# Side-chain changes in a minibinder against GDP-mannose pyrophosphatase

The target was GDP-mannose pyrophosphatase, an enzyme that hydrolyses the nucleotide sugar GDP-mannose. The site was a surface of β-strands, bordered by a loop rich in glycine and serine and by a helix presenting tryptophan and arginine. A 70-residue minibinder met it with its second and third helices and the loop between them. All structures and binding outcomes here were predictions, with no experimental measurements behind them.

Target sequence: MSDIITHYRGRYLSLLEKDGWEFASRSNATGVVVLIPVTDAGEILLVQQYRKPVAATVIELPAGLVGDHANSGESILDAARRELEEETGYAATRMDVLMVCPSSAGMSDEVIHFVLATGLTRIGPGGGDSSESIAVLPVPLSQVDGWLAERQAAGQPMDPKIYAALYWLQKSGNHVLC

Starting binder sequence: MTRDEREKQASLERLERVAEQMQFPSVRQTLLNNVEIFRRSKRPGSEIREAVEPVIDYGRWRDAMKAAAQ

This is the structural model for those sequences.
């Protein structure tokens, strides 16, 4: 059995190696939740924020870390509820884990839980904690493909998990959700 | 007021002006909700300035789409 070598341990990220393969690992979290939040009006809540690693404002799904330093011991669904409320200002009456997958298997050990959130009620401002500036953009599902396509053509970066979520919603929603 | 604070304030004022130009109240409210988010943020003013522009683009798109549906 091969041991894991730690090449670097940072505050938030570590560089590890197993069987000759280098990869990134989070130093302070046990997983990631990605929210697929759909309002009763048939809108998906997308977010956007400036992302330093790519030096750009990126359109994404709401997402966050599970069991990070401040939230040790929380469950996947506890993290999902917390992140949804913090980032969008919405509470959900129902949450379902739809898919579990690697984030980028060639460069990290990160695993993502996609969580469908429905029965949404606005309960606060959203936008993330004070160290964040996460804009909240409700986009009708009936128009989202066109909206994304126009902005992608204009060069705005899109997180690919949005498209995975839309594919899943389309497959599960051969009958309209809500 | 610092340069950072001035840049943030200018970005908020710009988004507020665009919100007031929206034809539909729901679109105006979405933009104003985002003004409140940015106002509470401690991120650098330059990052807020960049983040505001796609929100403006969203608002103009949403307003136009609702107008076309009328």
């Amino acid at each position: 059995m091969s041991d894991i070598i730690t090449h670097y341990r940072g505050r938030y990220l570590s560089l590890l190696e197993k069987d000759g393969w280098e990869f990134a690992s989070r130093s302070n979290a046990t997983g990631v939740v990605v929210l697929i939040p759909v309002t009763d009006a048939g809108e998906i809540l997308l977010v956007q924020q400036y992302r330093k690693p790519v030096a750009a404002t990126v359109i994404e799904l709401p997402a966050g870390l599970v069991g990070d330093h401040a939230n040790s011991g929380e469950s996947i669904l506890d993290a999902a509820r917390r992140e949804l409320e913090e980032e969008t200002g919405y509470a959900a009456t129902r949450m379902d884990v739809l898919m579990v997958c690697p984030s980028s298997a060639g460069m990290s050990d990160e695993v993502i839980h996609f969580v469908l959130a429905t029965g949404l009620t606005r309960i606060g401002p959203g936008g993330g904690d004070s160290s964040e500036s996460i804009a909240v953009l409700p986009v009708p599902l009936s128009q989202v493909d066109g909206w994304l396509a126009e902005r992608q053509a204009a060069g705005q970066p899109m997180d690919p998990k949005i498209y995975a979520a839309l594919y899943w919603l389309q497959k599960s929603g051969n009958h309209v959700l809500c | 007021m610092t340069r950072d604070e001035r840049e943030k304030q200018a970005s908020l004022e710009r988004l507020e002006r665009v919100a007031e130009q929206m034809q539909f109240p729901s679109v105006r409210q979405t933009l104003l909700n985002n003004v409140e988010i940015f106002r509470r943020s401690k991120r650098p003013g330059s990052e807020i300035r960049e983040a505001v522009e796609p929100v403006i683009d969203y608002g103009r798109w949403r307003d136009a789409m609702k107008a076309a549906a009328q």

Each trial made one mutation in the parent, meaning the best design up to that point, and was compared with it. A mutation was carried forward only where the variant became the new parent.

## Helix 3 and the connecting loop

Trial 1 made A51G in binder helix 3, where alanine only grazed target T57. Predicted affinity rose, and the variant became the parent. The glycine lay in light contact with target Q48 and T57. Glycine usually costs a helix some stability, so removing the methyl group may have paid for itself by letting the helix settle against the strands, although such faint contacts did not establish a cause.

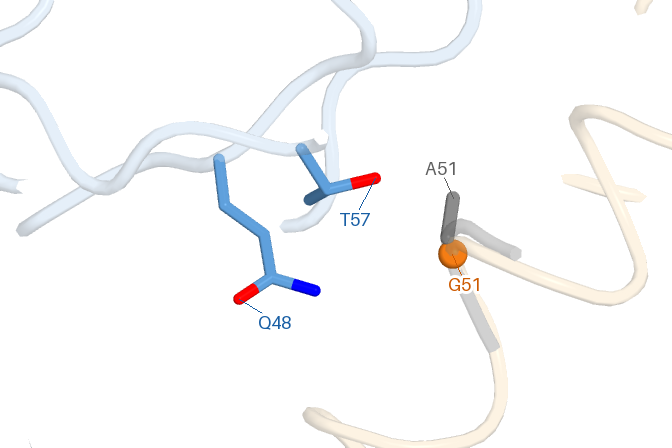
A51G beside target Q48 and T57, with the old side chain in gray, the new one in orange and target residues in blue. These views use one predicted model apiece and draw its polar contacts as dashes; some don't hold up in repeat predictions, and the text doesn't count them.

Trial 2, W61F, changed a tryptophan further along helix 3 that rested against target V139, P140, Q143 and W147. The result was a large predicted loss. The variant could not be placed reliably on the target, so its contacts were unknown. Phenylalanine is aromatic but smaller than tryptophan, and it probably could not span the same patch.

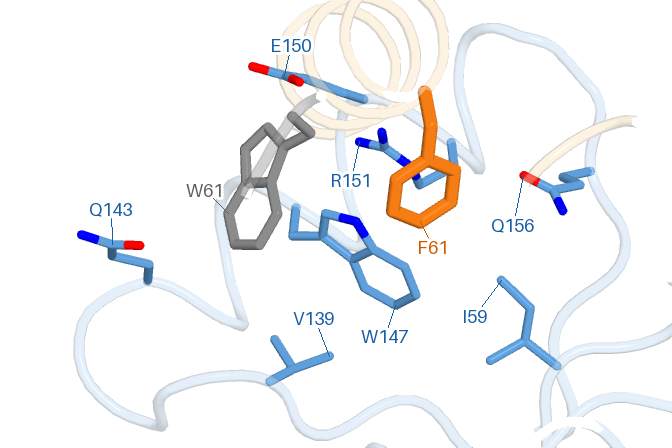
W61F laid onto the parent's pose, near target V139, Q143, W147 and R151.

In trial 3, K42H altered the binder's connecting loop, where lysine leaned on target S130 and shared a backbone-to-backbone hydrogen bond with it. Computed binding went down sharply, and no dependable bound arrangement emerged. Histidine has the same backbone groups, so the side chain presumably mattered through its own contact or through the shape it gave the loop.

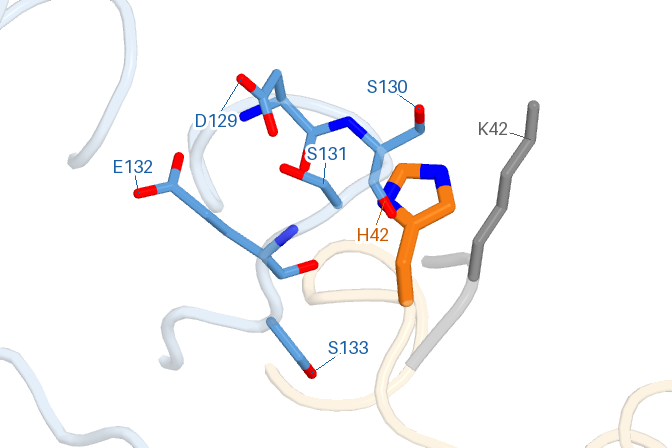
K42H superimposed on the parent's pose, beside the target loop from D129 to S133.

Trial 4 made R43Q next door. The binder's arginine lay along target S131, E132 and S133, close to the like charge of target K52. Predicted affinity was far lower, and the binder's position became uncertain. Any relief of charge repulsion was apparently outweighed, perhaps because the long, positive arginine suited the stretch around acidic E132 better than a shorter, neutral amide.

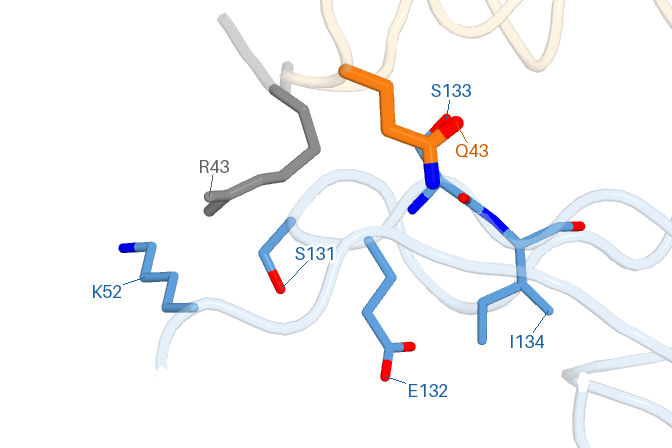
R43Q overlaid on the parent's pose, with target K52 and S131 to I134.

Trial 5 returned to the binder lysine that contacted target S130, this time with K42L. The mutation was predicted to impair binding severely, and it left no trustworthy complex to inspect. Leucine offers hydrocarbon, as the stem of lysine does, but is branched and uncharged. A nonpolar contact alone therefore seemed insufficient beside this polar loop.

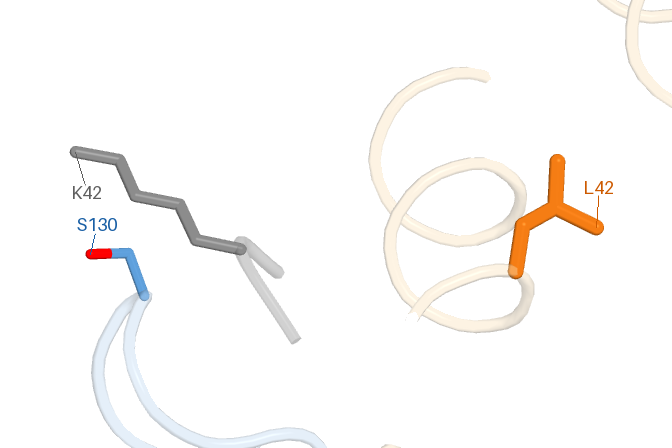
K42L placed on the parent's pose, next to target S130.

Trial 6, W61A, removed the binder ring that covered target V139, P140, Q143 and W147. Predicted affinity fell steeply. Alanine only brushed target W147 and E150, and a new hydrogen bond from binder R62 to target Q143 did not compensate. Together with W61F, this suggested that the patch needed the full breadth of the indole ring.

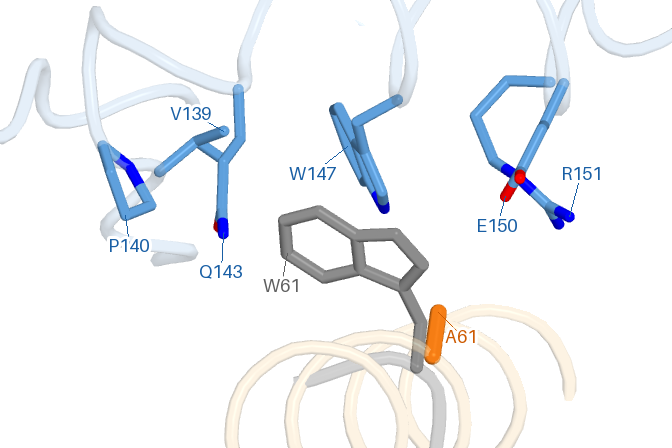
W61A among target V139, P140, Q143, W147, E150 and R151.

Trial 7 introduced I48Y near the beginning of binder helix 3, where isoleucine made only marginal contact with target S133. A large predicted loss followed, with no well-defined placement of the binder. The old contact was too slight to explain this. Tyrosine may have crowded the interface or disturbed the way the binder's own helices fitted together.

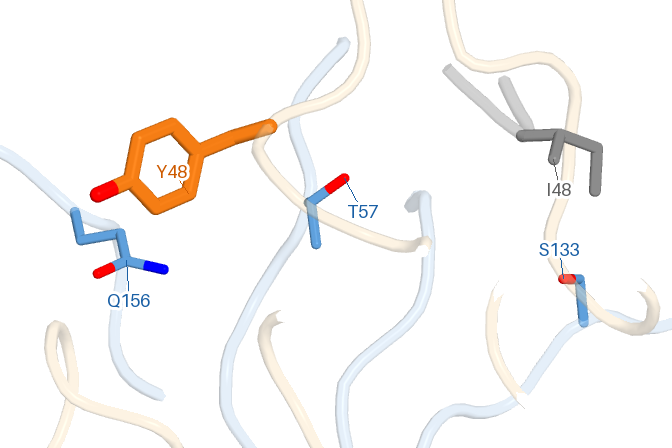
I48Y laid onto the parent's pose, with target T57, S133 and Q156.

In trial 8, K42Q put a neutral amide in place of the binder lysine that sat against target S130. Computed binding dropped a long way, and the bound geometry was unresolved. Glutamine is polar and flexible, yet it shared the fate of histidine and leucine. All three lack lysine's reach and dependable positive charge. Either could have mattered near target D129 and E132, though the parent showed no salt bridge from K42.

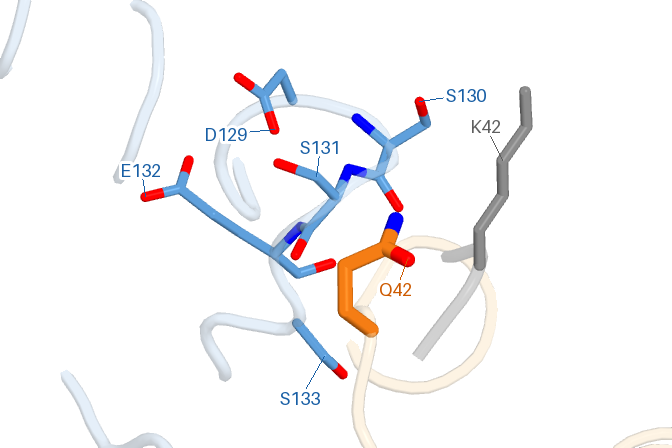
K42Q superimposed on the parent's pose, alongside target D129 to S133.

## Polar contacts along the target's strands and loop

Trial 9 made N34L in binder helix 2. The asparagine touched target A135 and hydrogen-bonded to the backbone of target V136. Predicted affinity was much lower, and the variant found no convincing position on the target. Leucine is similar in size, but its side chain cannot form hydrogen bonds, so it probably left a backbone group on the strand without a partner.

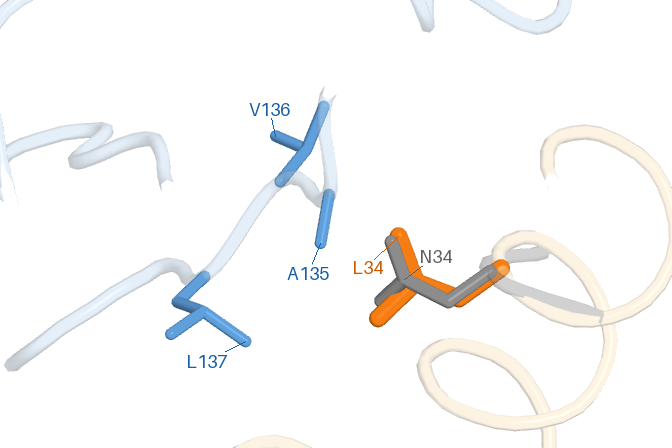
N34L overlaid on the parent's pose, against target A135, V136 and L137.

Trial 10, R62M, replaced an arginine in binder helix 3 that formed a salt bridge with target E43 and lay against target P140. This brought a large predicted loss. Methionine kept the P140 contact but not the salt bridge. Binder W61 also lost its contact with P140 while gaining a hydrogen bond to target E150. The charge pair likely helped hold this end of the helix in place, which a neutral chain could not do.

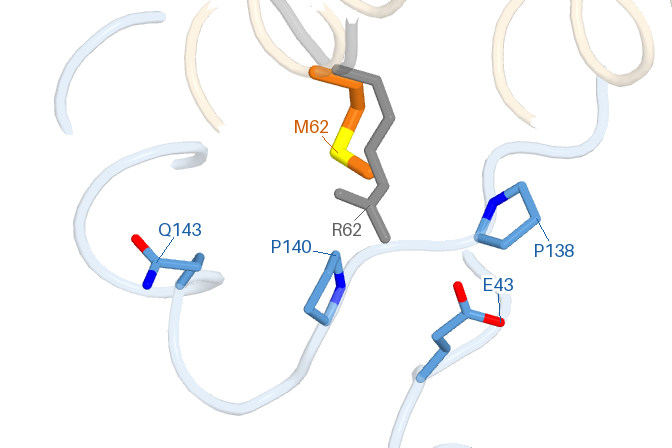
R62M with target E43, P138, P140 and Q143.

Trial 11 made S41N in the binder loop, where serine hydrogen-bonded to the backbone of target E132 and nestled against target S133. Computed binding went down heavily. Asparagine touched both residues, but its hydrogen bond went to S133 instead. Binder I37 gained contact with S133, whereas binder K42 and R43 lost their packing against target S130 and S131, respectively. The larger side chain seemed to shift the two loops out of register, showing how a new hydrogen bond can come at its neighbours' expense.

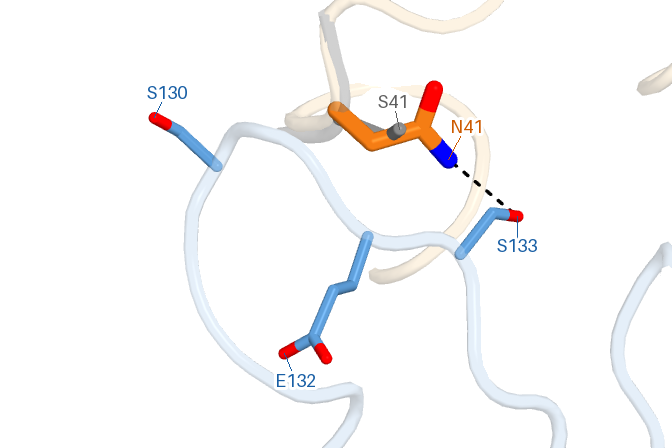
S41N beside target S130, E132 and S133.

In trial 12, R40S shortened an arginine at the end of binder helix 2 that rested on target P125. Predicted affinity fell markedly, and the model gave no reliable view of the complex. Serine was probably too short to reach the target loop, and its weaker preference for helices may have added to the cost.

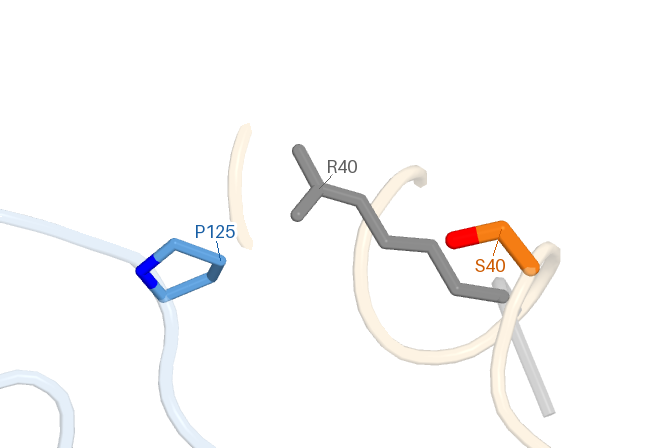
R40S placed on the parent's pose, near target P125.

## The nonpolar faces of helices 2 and 3

Trial 13 made P54Q within binder helix 3, where proline lightly touched target Q48 and Q156. Predicted affinity was essentially unchanged, and the parent was retained. Glutamine lay against target Q48, T57 and Q156 and hydrogen-bonded to Q156. Binder R40 gained a hydrogen bond to the backbone of target G126, while binder E50 gained one to target T57 and lost contact with target Y50. The added interactions may only have repaid the cost of ordering a flexible, polar side chain and stripping away its water.

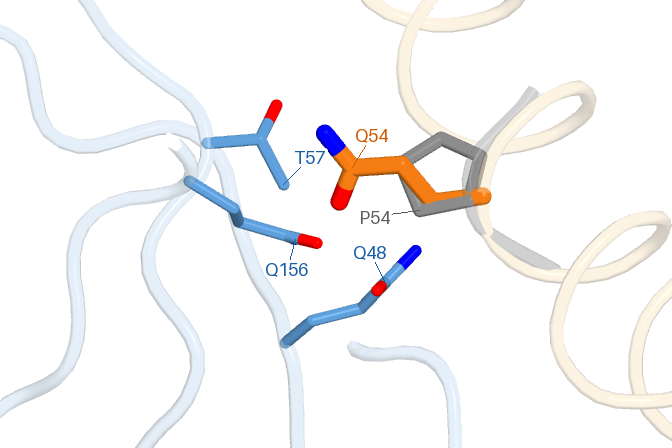
P54Q among target Q48, T57 and Q156.

Trial 14, F38L, changed a phenylalanine in binder helix 2 that skimmed target S133 and A135. It was predicted to impair binding greatly, and no clear docking arrangement remained. Those light contacts did not account for so large an effect. The ring may have filled space between the binder helices and supported the face they presented.

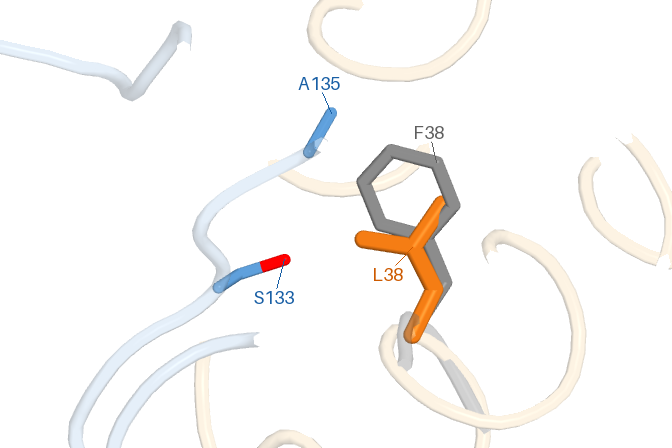
F38L laid onto the parent's pose, with target S133 and A135.

Trial 15 tried P54V at the binder proline that sat just within reach of target Q48 and Q156. Computed binding went up, and this variant, which also carried A51G, became the parent. Valine fitted against target Q48, and binder F38 settled more firmly on target A135. Binder R40 and E50 gained hydrogen bonds to the backbone of target G126 and to target T57, respectively. P54Q had also removed the proline and gained those bonds, so neither change alone explained the predicted gain. A compact, nonpolar side chain probably suited the space better.

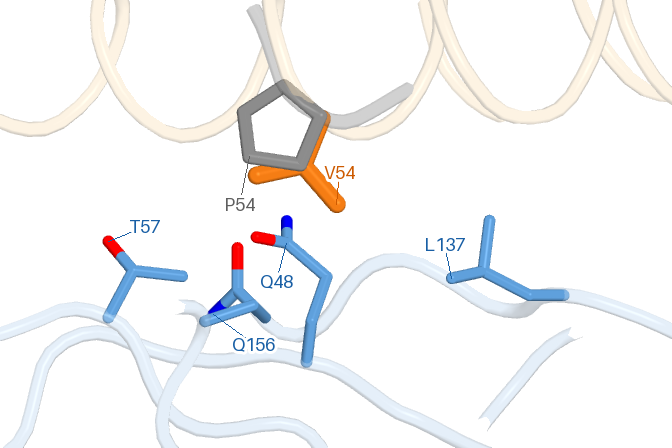
P54V with target Q48, T57, L137 and Q156.

Trial 16 made V55L in the new parent, at a helix 3 valine in glancing contact with target Q48, A135 and L137. Predicted affinity was far lower, and the binder's placement was doubtful. Leucine adds a carbon and branches further from the backbone, which may have been more than the space allowed. Light contact did not necessarily mean room to grow.

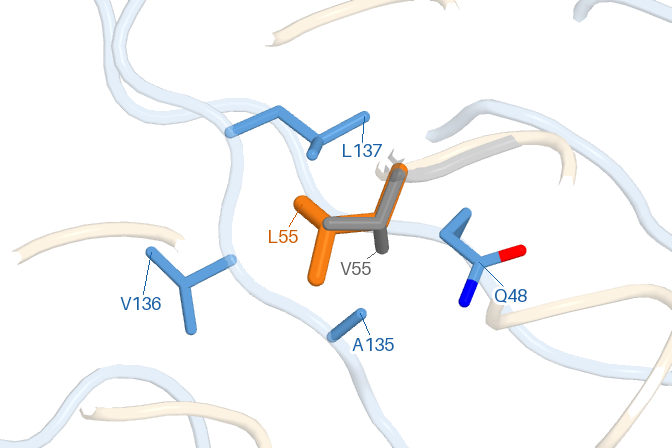
V55L superimposed on the parent's pose, near target Q48, A135, V136 and L137.

In trial 17, I37M replaced an isoleucine in binder helix 2 that lay over target G126 and G127. The outcome was a large predicted loss, without a credible bound structure. Glycines leave their backbone open to close approach, and the compact isoleucine plausibly matched that surface better than a longer, more mobile methionine.

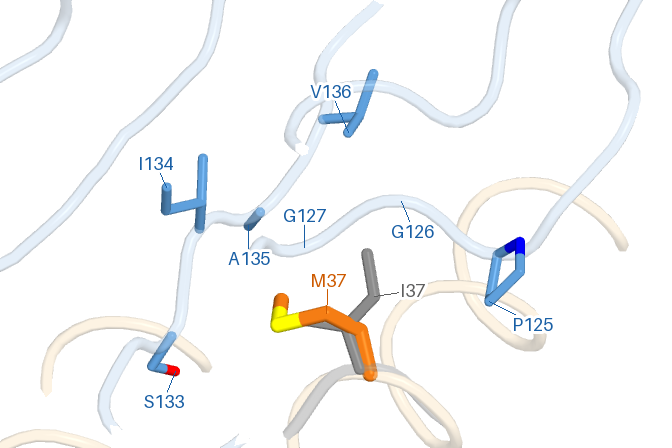
I37M overlaid on the parent's pose, with target P125 to G127 and S133 to V136.

Trial 18 made F38I, at the binder phenylalanine that now rested against target A135. Computed binding fell sharply, and the variant's contacts could not be assigned with confidence. As with leucine, hydrophobicity was not enough, which pointed to a need for the size or flat shape of the ring.

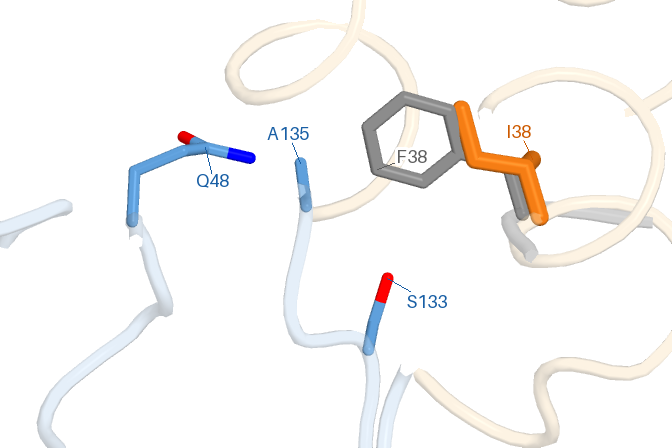
F38I placed on the parent's pose, beside target Q48, S133 and A135.

## The whole interface

The best design was A51G/P54V, from trial 15. Its predicted affinity was far higher than that of the starting binder, and its interface was modelled with confidence.

Final binder sequence: MTRDEREKQASLERLERVAEQMQFPSVRQTLLNNVEIFRRSKRPGSEIREGVEVVIDYGRWRDAMKAAAQ

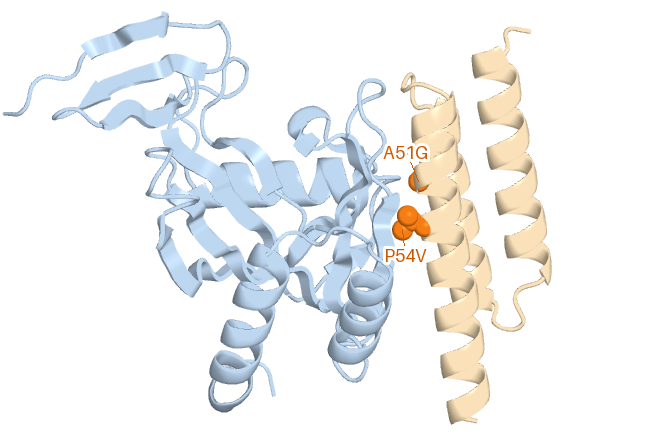
The whole final complex, with the target in pale blue, the binder in pale orange and the mutated positions, A51G and P54V, as orange spheres.

On binder helix 3, the predictions favored small residues facing the strands: glycine at 51, valine at 54 against target Q48, and valine at 55. Further along, they favored tryptophan at 61 over the patch around target P140 and W147, and arginine at 62 paired with target E43. Binder Y58 lay across target L137 to V139 and W147, and binder D57 formed a salt bridge with target R151, but neither was varied.

On helix 2 and the connecting loop, the predictions favored side chains that met the target's backbone: binder N34 bonding to V136, R40 to G126 and G128, and a small S41 to E132, with I37 covering G126 and G127. They also preferred an aromatic ring at binder position 38 and long, positive side chains at 42 and 43.

The changes to avoid, by these predictions, were shrinking binder F38 or W61, neutralising R40, K42, R43 or R62, making N34 nonpolar, and putting longer or bulkier residues at 37, 41, 48 or 55. Even conservative swaps brought large predicted losses, so the models favored a close match of shape and hydrogen-bond geometry over a residue of merely the same chemical class.